# Mutating a nanobody against a DUF995 protein

The target is a DUF995 domain-containing protein from Rhodocyclales.

Target sequence: MRKIIWLLLPAVASFAAVADEAGTRLSGEELKALVTGATVTHVSRSSGSLRRWKNEPDGNFMATSDNKKFGSAMGTQSGTSPGTWSISDEGKFCVRIDWKRVEEKWCAYIVRAADGGYYLNSVEPGREIEFSK

Starting nanobody sequence: EVQLQASGGGFVQPGGSLRLSCAASGSTISNYSVGWFRQAPGKEREFVSAISSDDLGTSYYADSVKGRFTISRDNSKNTVYLQMNSLRAEDTATYYCAPVLIRGGSFIPLYWGQGTQVTVSS

Structure prediction before any mutation:
């Protein structure tokens, strides 16, 4: 039978699932080109807050957060919190944010999905990150 | 329900280093955000550091310890570590690890276990 008419089939889903899961991890050079000068928009999975900053070429940025309690506890409501970004020797995008009372740090690979979106470490819901210029 | 046990405390000279361990049992450590807290005699318990439950492993540090302490998680050993470098007399305290809820800029401990004593000689 030619049920590869596709699609309604587990077989097609299996191959497509592999492609969707794969994503393409950016190299250090690709990552540097993407993130340098970019405005980063990211929802933190650990805190639930929306953060935004612009990666200045010198490795610095000023971040804002939509969580007023998080901002009040960690940064200013009307201001921004300083931070730094870098690319690790392993090719990870790394950030440090100096909130008012606590320093936050993380590193992740950036993976480009088939639809053109960017994800932290792997293509999964909740790992989205946006870079715009 | 996770059970967390802090260990690795001891006596150390100023400028020295110690590594504390927070070993989990009864559940998998990676399912929890874990925080370190400390209490010096006569003082209230204060936040030191936390590591998030997600695969990002976001780390958080109180201003008093940033640049000196490093939190990490080793899922193969079901353990969270606190590497403490450049220790000072004011770091003397009983250290506790606890599962935490990270909410609204706060690190809310769910349970307390036994602590481990860190003493930095003056």
């Amino acid at each position: 039978m030619r049920k590869i008419i596709w699609l309604l089939l587990p077989a097609v889903a299996s191959f497509a699932a592999v492609a969707d899961e794969a994503g393409t991890r950016l190299s250090g050079e690709e990552l540097k080109a993407l993130v340098t000068g970019a405005t980063v928009t990211h929802v933190s999975r650990s805190s639930g807050s929306l953060r935004r900053w612009k990666n200045e070429p010198d490795g610095n940025f000023m971040a804002t957060s939509d969580n007023k309690k998080f901002g009040s506890a960690m940064g200013t409501q009307s201001g921004t919190s300083p931070g730094t970004w870098s690319i690790s020797d392993e090719g990870k995008f790394c950030v440090r944010i100096d909130w008012k009372r606590v320093e936050e740090k993380w590193c992740a690979y950036i993976v480009r999905a088939a639809d053109g979106g960017y994800y932290l470490n792997s293509v999964e819901p909740g790992r989205e990150i946006e870079f715009s210029k | 329900e996770v059970q967390l046990q802090a260990s690795g405390g001891g006596f150390v000279q100023p400028g020295g280093s110690l590594r504390l361990s927070c070993a989990a049992s009864g559940s998998t450590i990676s399912n929890y955000s874990v925080g370190w807290f400390r209490q010096a005699p006569g003082k209230e318990r204060e936040f030191v550091s936390a590591i998030s439950s997600d695969d990002l492993g976001t780390s958080y540090y109180a201003d008093s310890v940033k640049g000196r302490f490093t939190i990490s998680r080793d899922n193969s050993k079901n353990t969270v570590y606190l590497q403490m470098n450049s220790l000072r007399a004011e770091d003397t305290a009983t250290y506790y690890c606890a599962p935490v809820l990270i909410r609204g800029g706060s690190f809310i401990p769910l349970y307390w276990g036994q602590g481990t004593q860190v003493t930095v000689s003056s």

Every structure and binding outcome described here is computed rather than measured.

## D54→N and G104→L

Computed binding is much weaker with D54→N and G104→L. In the starting nanobody, D54 in CDR2 grazes target R45 and S46, while G104 in CDR3 brushes target N67, K69 and F70. The mutant cannot be placed reliably, so lost charge and added bulk both remain possible causes. The starting design stays as the parent sequence.

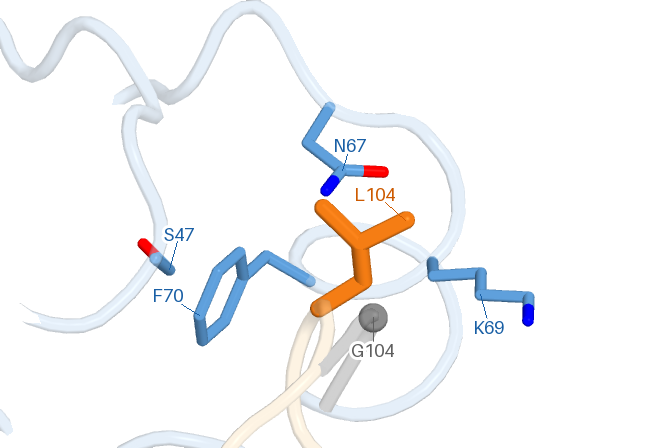
G104→L near target S47, N67, K69 and F70, with the old residue in gray, the new in orange and the target's in blue. Throughout, dashed lines are the polar contacts of just the one model drawn; the text goes by what most predictions agree on, which may be fewer bonds.

## D54→H, D55→Q, S59→E and G104→Y

In the prediction, these four mutations seem to hurt binding badly, and no dependable arrangement emerges. D55→Q removes the charge that pairs with target R127, while S59→E alters a residue hydrogen-bonded to the backbone of target K105. Either could matter, but so could the other two.

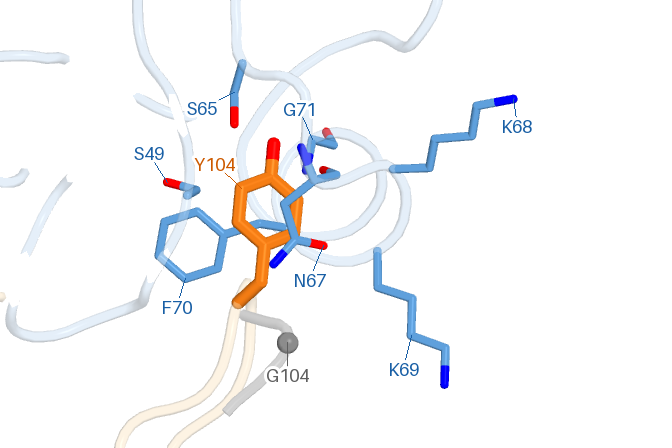
G104→Y, overlaid on the parent's pose, near target N67, K68, K69 and F70.

## S52→G

S52→G is expected to strengthen the complex. Serine and glycine alike only skim target S46 from this CDR2 position, so the contacts do not explain the gain. The mutant becomes the parent sequence.

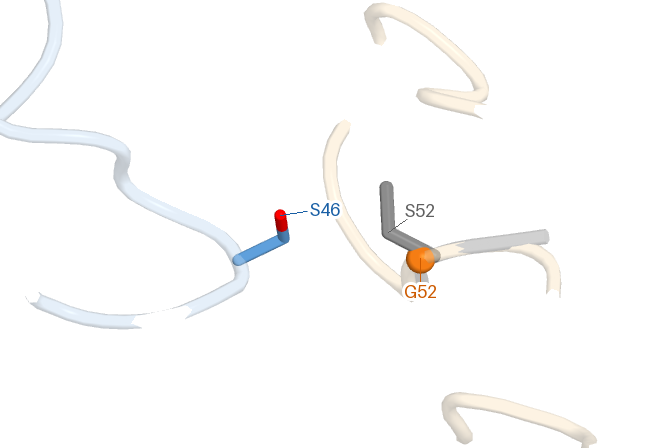
S52→G beside target S46.

## T58→Y and I102→Q

For T58→Y with I102→Q, the computation gives far weaker binding. In the parent sequence, T58 in CDR2 rests against target E104, and I102 in CDR3 against target S46 and S47. The mutant has no trustworthy placement to show what the larger ring or the polar amide does, and the pair is not kept.

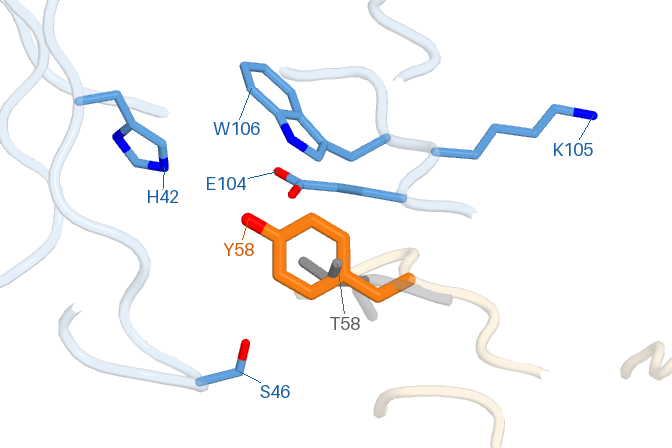
T58→Y among target H42, S46, E104, K105 and W106.

## G52→L, D55→Y, S59→G and R103→S

Modelling suggests that this set hurts binding severely, leaving the mutant's position uncertain. Tyrosine cannot reproduce the salt bridge from D55 to target R127, and glycine at 59 may loosen the backbone that pairs with target K105. R103 has no stable contact to lose, though no single mutation can be blamed or cleared.

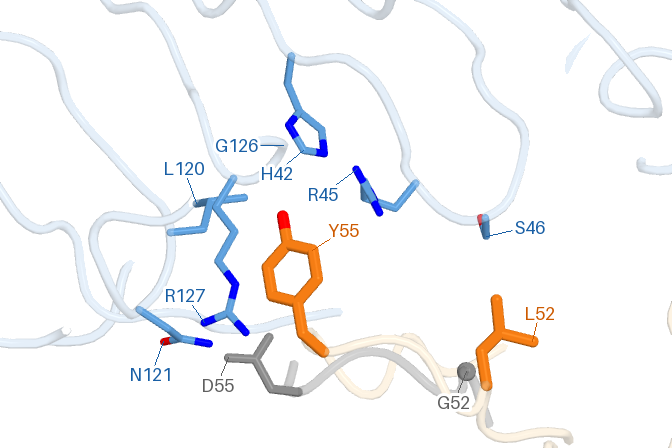
D55→Y and G52→L with target R45, S46, N121 and R127.

## T58→S, S59→R, G104→A and G105→H

These mutations together are expected to weaken the complex. Without threonine's methyl group, S58 only grazes target E104. R59 keeps the backbone bond to target K105, A104 brushes target N67, and H105 gains packing against target W99. Elsewhere, framework Y60 loses its hydrogen bond to target S46. The losses plausibly outweigh the new packing, and the parent sequence stands.

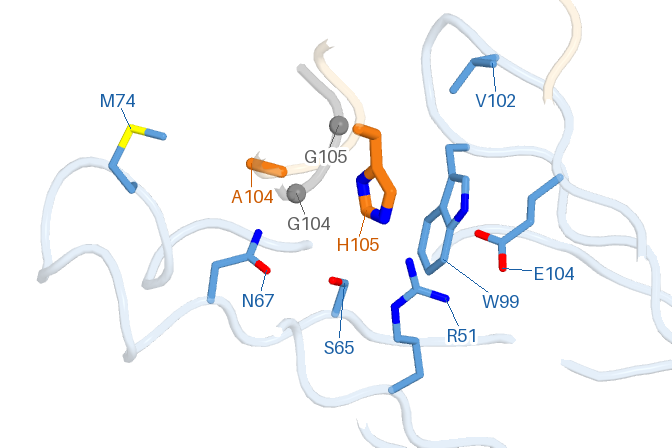
G105→H and G104→A near target N67, M74, W99 and V102.

## D55→Q and L56→I

Computed binding falls sharply with D55→Q and L56→I. Isoleucine lies against target W106 and L120, as leucine does. Glutamine still touches target R127 but, being neutral, cannot form the salt bridge, and nanobody Y60 again loses its bond to target S46. These polar losses are the likelier explanation.

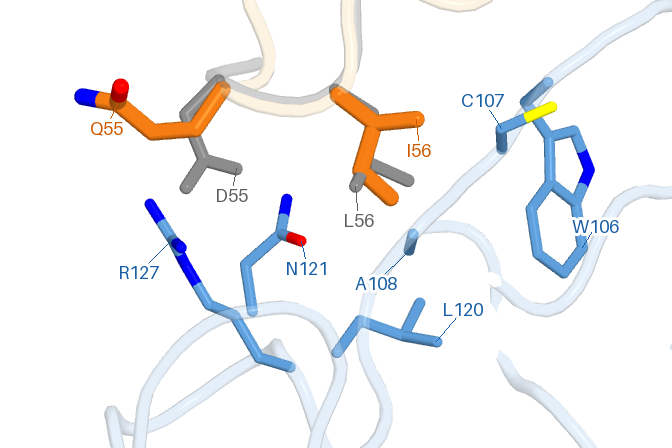
L56→I and D55→Q beside target W106, L120 and R127.

## F107→L

F107→L seems, in the model, to hurt binding greatly. The CDR3 phenylalanine sits against target V102, whereas leucine only skims target A73 and M74. Target S46 gains a hydrogen bond from nanobody D54 but loses the one from Y60. In this parent sequence, the ring's cover of the target's hydrophobic V102 appears to matter.

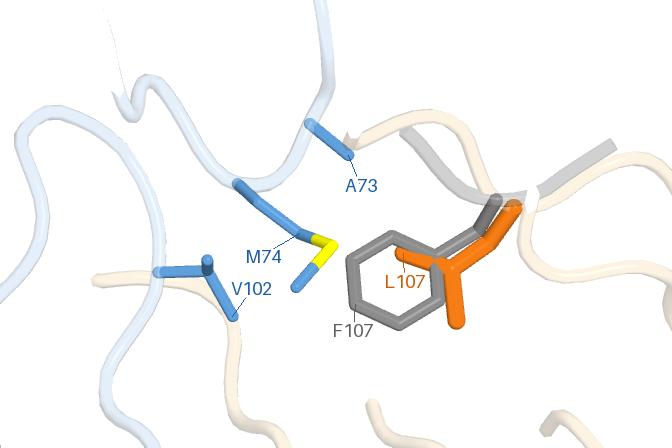
F107→L with target A73, M74 and V102.

## D55→S, L56→I, I102→V and G105→A

This combination is expected to weaken the complex substantially. S55 replaces the salt bridge to target R127 with a hydrogen bond. Nanobody I56 and V102 keep their predecessors' partners, A105 only just reaches target R101 and V102, and nanobody R103 gains contact with target F70. The missing charge pair is the most visible loss, although it is not tested alone here.

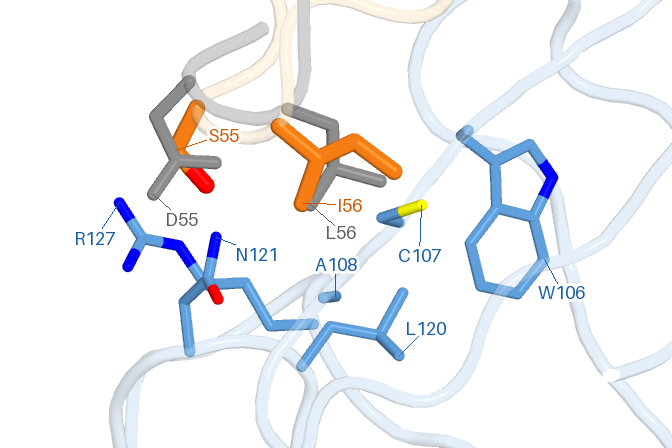
L56→I and D55→S beside target W106, L120 and R127.

## I102→R

The computed result for I102→R is far weaker binding. Isoleucine nestles against the target loop at S46 and S47, while the arginine mutant finds no reliable placement. A long, positively charged side chain may fit poorly against these small residues. The parent sequence still carries only S52→G.

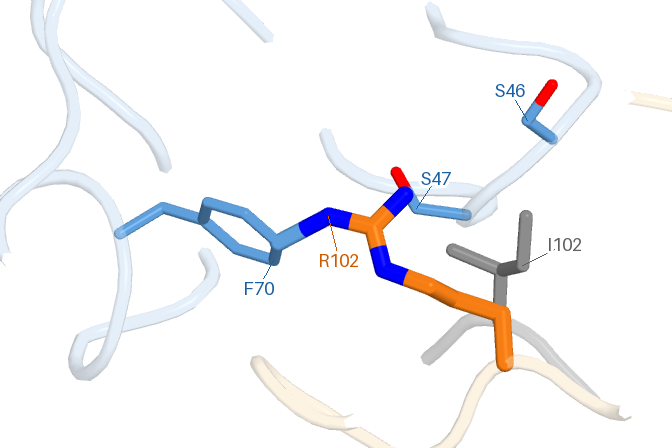
I102→R near target S46, S47 and F70.

## G52→S, T58→Y, I102→Q and G105→L

According to the prediction, these four mutations help binding. Y58 keeps threonine's contact with target E104, extends its ring over target S44, S46 and W106, and hydrogen-bonds to target H42. Q102 adds a hydrogen bond to target S46, which an isoleucine side chain cannot make. L105 covers target W99 and V102, hydrophobic partners that glycine leaves unused, while nanobody F107 gives up its own contact with that valine. The restored S52 only grazes target S46, and nanobody L56 gains target A108.

T58→Y and I102→Q fare badly as a pair, so their value appears to depend on L105, S52 or both. All four mutations pass into the new parent sequence.

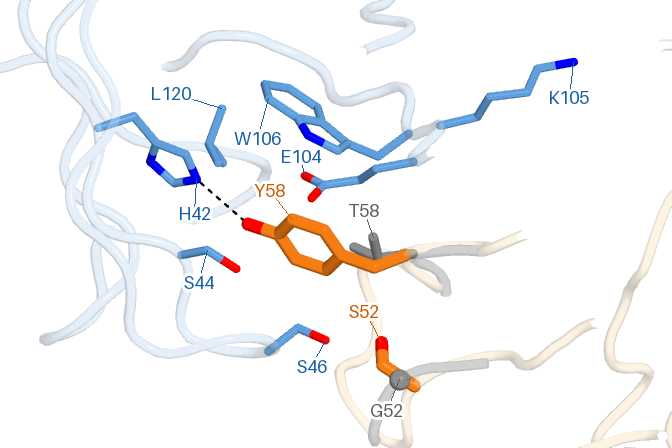
T58→Y and G52→S among target H42, S44, S46, E104 and W106.

## D54→L and Y58→L

D54→L with Y58→L is expected to weaken the complex greatly. In the parent sequence, D54 now forms a salt bridge with target R45; L54 instead makes a backbone hydrogen bond there and leans on target S46. L58 retains only target E104 among tyrosine's partners. The nanobody shifts, with D55 leaving target R127 for target S44 and R45, and L56 parting from target A108 and L120. The replaced side chains probably help hold CDR2 in register.

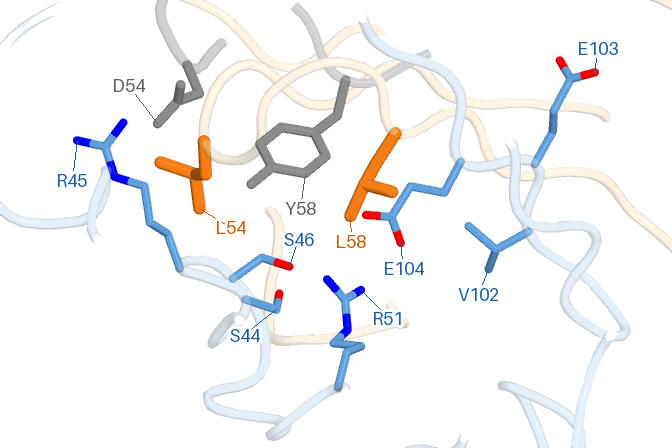
Y58→L and D54→L near target S44, R45, S46 and E104.

## D55→S

Computed binding is about the same with D55→S. Serine hydrogen-bonds to target R127, and the neighbouring nanobody D54 takes over the salt bridge, while Y58 loses contact with target E104. This handover may explain the tolerance, since it does not appear in the earlier mutant containing D55→S. The parent sequence keeps D55.

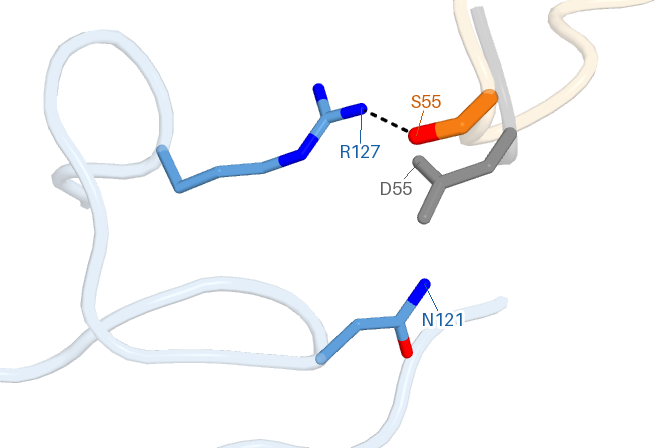
D55→S beside target N121 and R127.

## S59→R and R103→L

As modelled, S59→R with R103→L seems to hurt binding considerably. R59 preserves the backbone pairing with target K105, but loses serine's additional hydrogen bond and brings a positive charge close to that lysine. L103 abandons arginine's packing against target F70 and M74. Nanobody Y58 also slips off target S44, although D55 gains a bond to target N121. Repulsion and lost packing may both contribute.

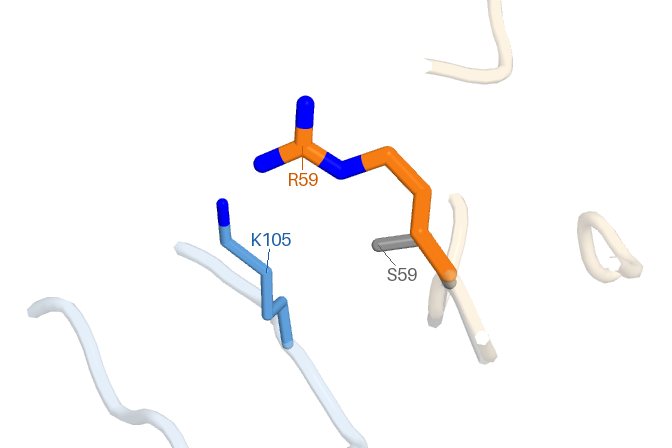
S59→R beside target K105.

## N31→L and L56→V

N31→L with L56→V is expected to strengthen the complex. Position 31, in CDR1, makes no lasting target contact with either residue. The shorter V56 keeps target L120 and exchanges target A108 for W106, while nanobody Y58 loses target E104. Valine may fit this hydrophobic patch better, but its effect cannot be separated from that of L31. Both join the parent sequence.

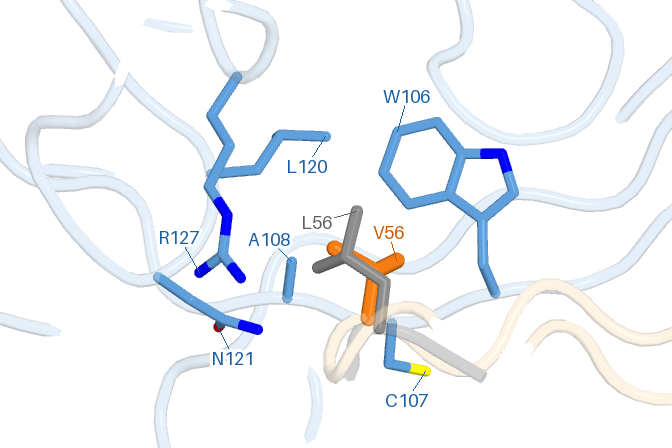
L56→V with target W106, A108 and L120.

## Y58→T

The reversion Y58→T gives weaker computed binding. Threonine touches target E104 and W106 but loses the hydrogen bond to target H42 and the packing against target S44 and S46. The salt bridge from D54 to target R45 and the bond from Q102 to target S46 also disappear. This single mutation isolates tyrosine's value in this background and suggests that it steadies nearby contacts too. Y58 stays.

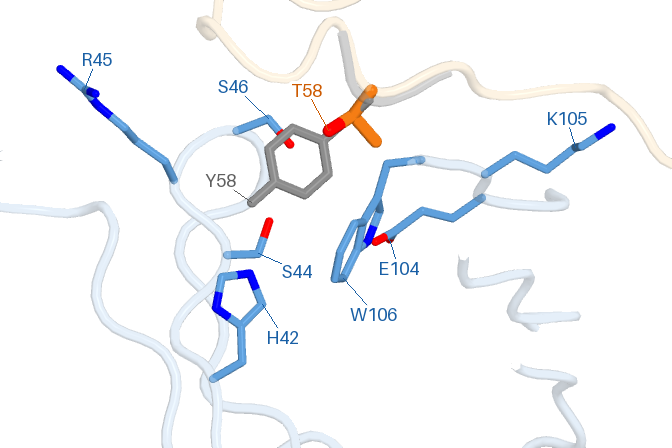
Y58→T among target H42, S44, S46, E104 and W106.

## G57→D, Y58→P, S59→N and R103→F

The prediction suggests that these mutations hurt binding heavily, and it offers no credible placement. Proline removes the tyrosine ring and constrains the backbone right beside the pairing of position 59 with target K105. Aspartate also replaces a flexible glycine that grazes the same lysine. A distorted CDR2 is plausible, but remains an inference.

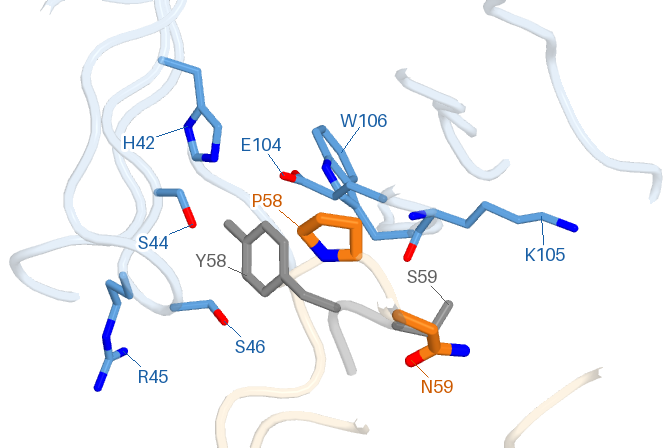
Y58→P and S59→N, overlaid on the parent's pose, near target H42, S46, K105 and W106.

## S59→D and G104→S

S59→D with G104→S is expected to weaken the complex. D59 keeps the backbone pairing and rests against target K105, but forms no salt bridge despite the opposite charges. It also loses serine's extra hydrogen bond to that backbone, a possible cause of the decline. S104 only brushes target S47, N67 and F70. Neither mutation is kept.

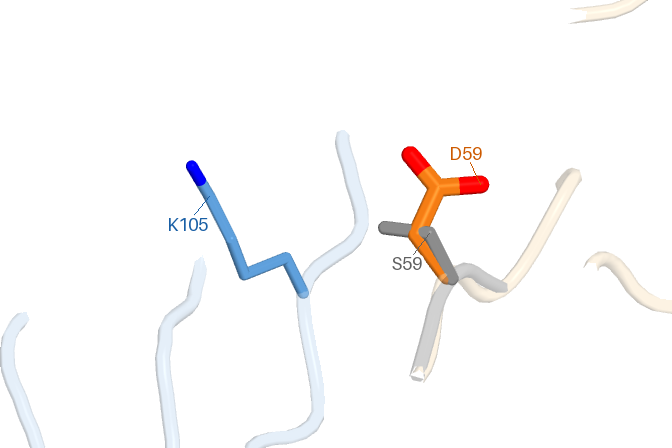
S59→D beside target K105.

## The resulting design

The best design carries N31→L, L56→V, T58→Y, I102→Q and G105→L, with position 52 back at serine. It is predicted to bind far better than the starting nanobody, through a confidently modelled interface.

Final sequence: EVQLQASGGGFVQPGGSLRLSCAASGSTISLYSVGWFRQAPGKEREFVSAISSDDVGYSYYADSVKGRFTISRDNSKNTVYLQMNSLRAEDTATYYCAPVLQRGLSFIPLYWGQGTQVTVSS

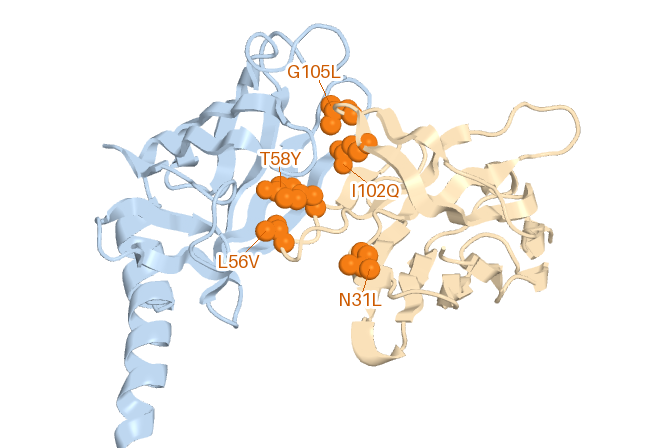
The whole final complex, with the target in pale blue, the nanobody in pale orange and the side chains that differ from the start as orange spheres.

## What this target wants from a binder

The predictions favor a binder that pairs its backbone with the target strand at E103 and K105, here through nanobody Y61 and S59. The framework adds a hydrogen bond from Y60 to target S46 and a salt bridge from K66 to target D98.

In CDR2, they favor acidic residues at 54 and 55 facing target R45 and R127, a compact hydrophobic residue at 56 against target W106 and L120, and tyrosine at 58 to reach target H42. In CDR3, the favored combination has glutamine at 102 bonding to target S46 and leucine at 105 covering target W99 and V102.

The predictions argue against arginine at 102, shrinking Y58, uncovering target V102, or leaving target R127 without an acidic partner. Every mutant that replaces nanobody S59 or G104 also fares worse, though always alongside other mutations, so serine and glycine are the cautious choices there.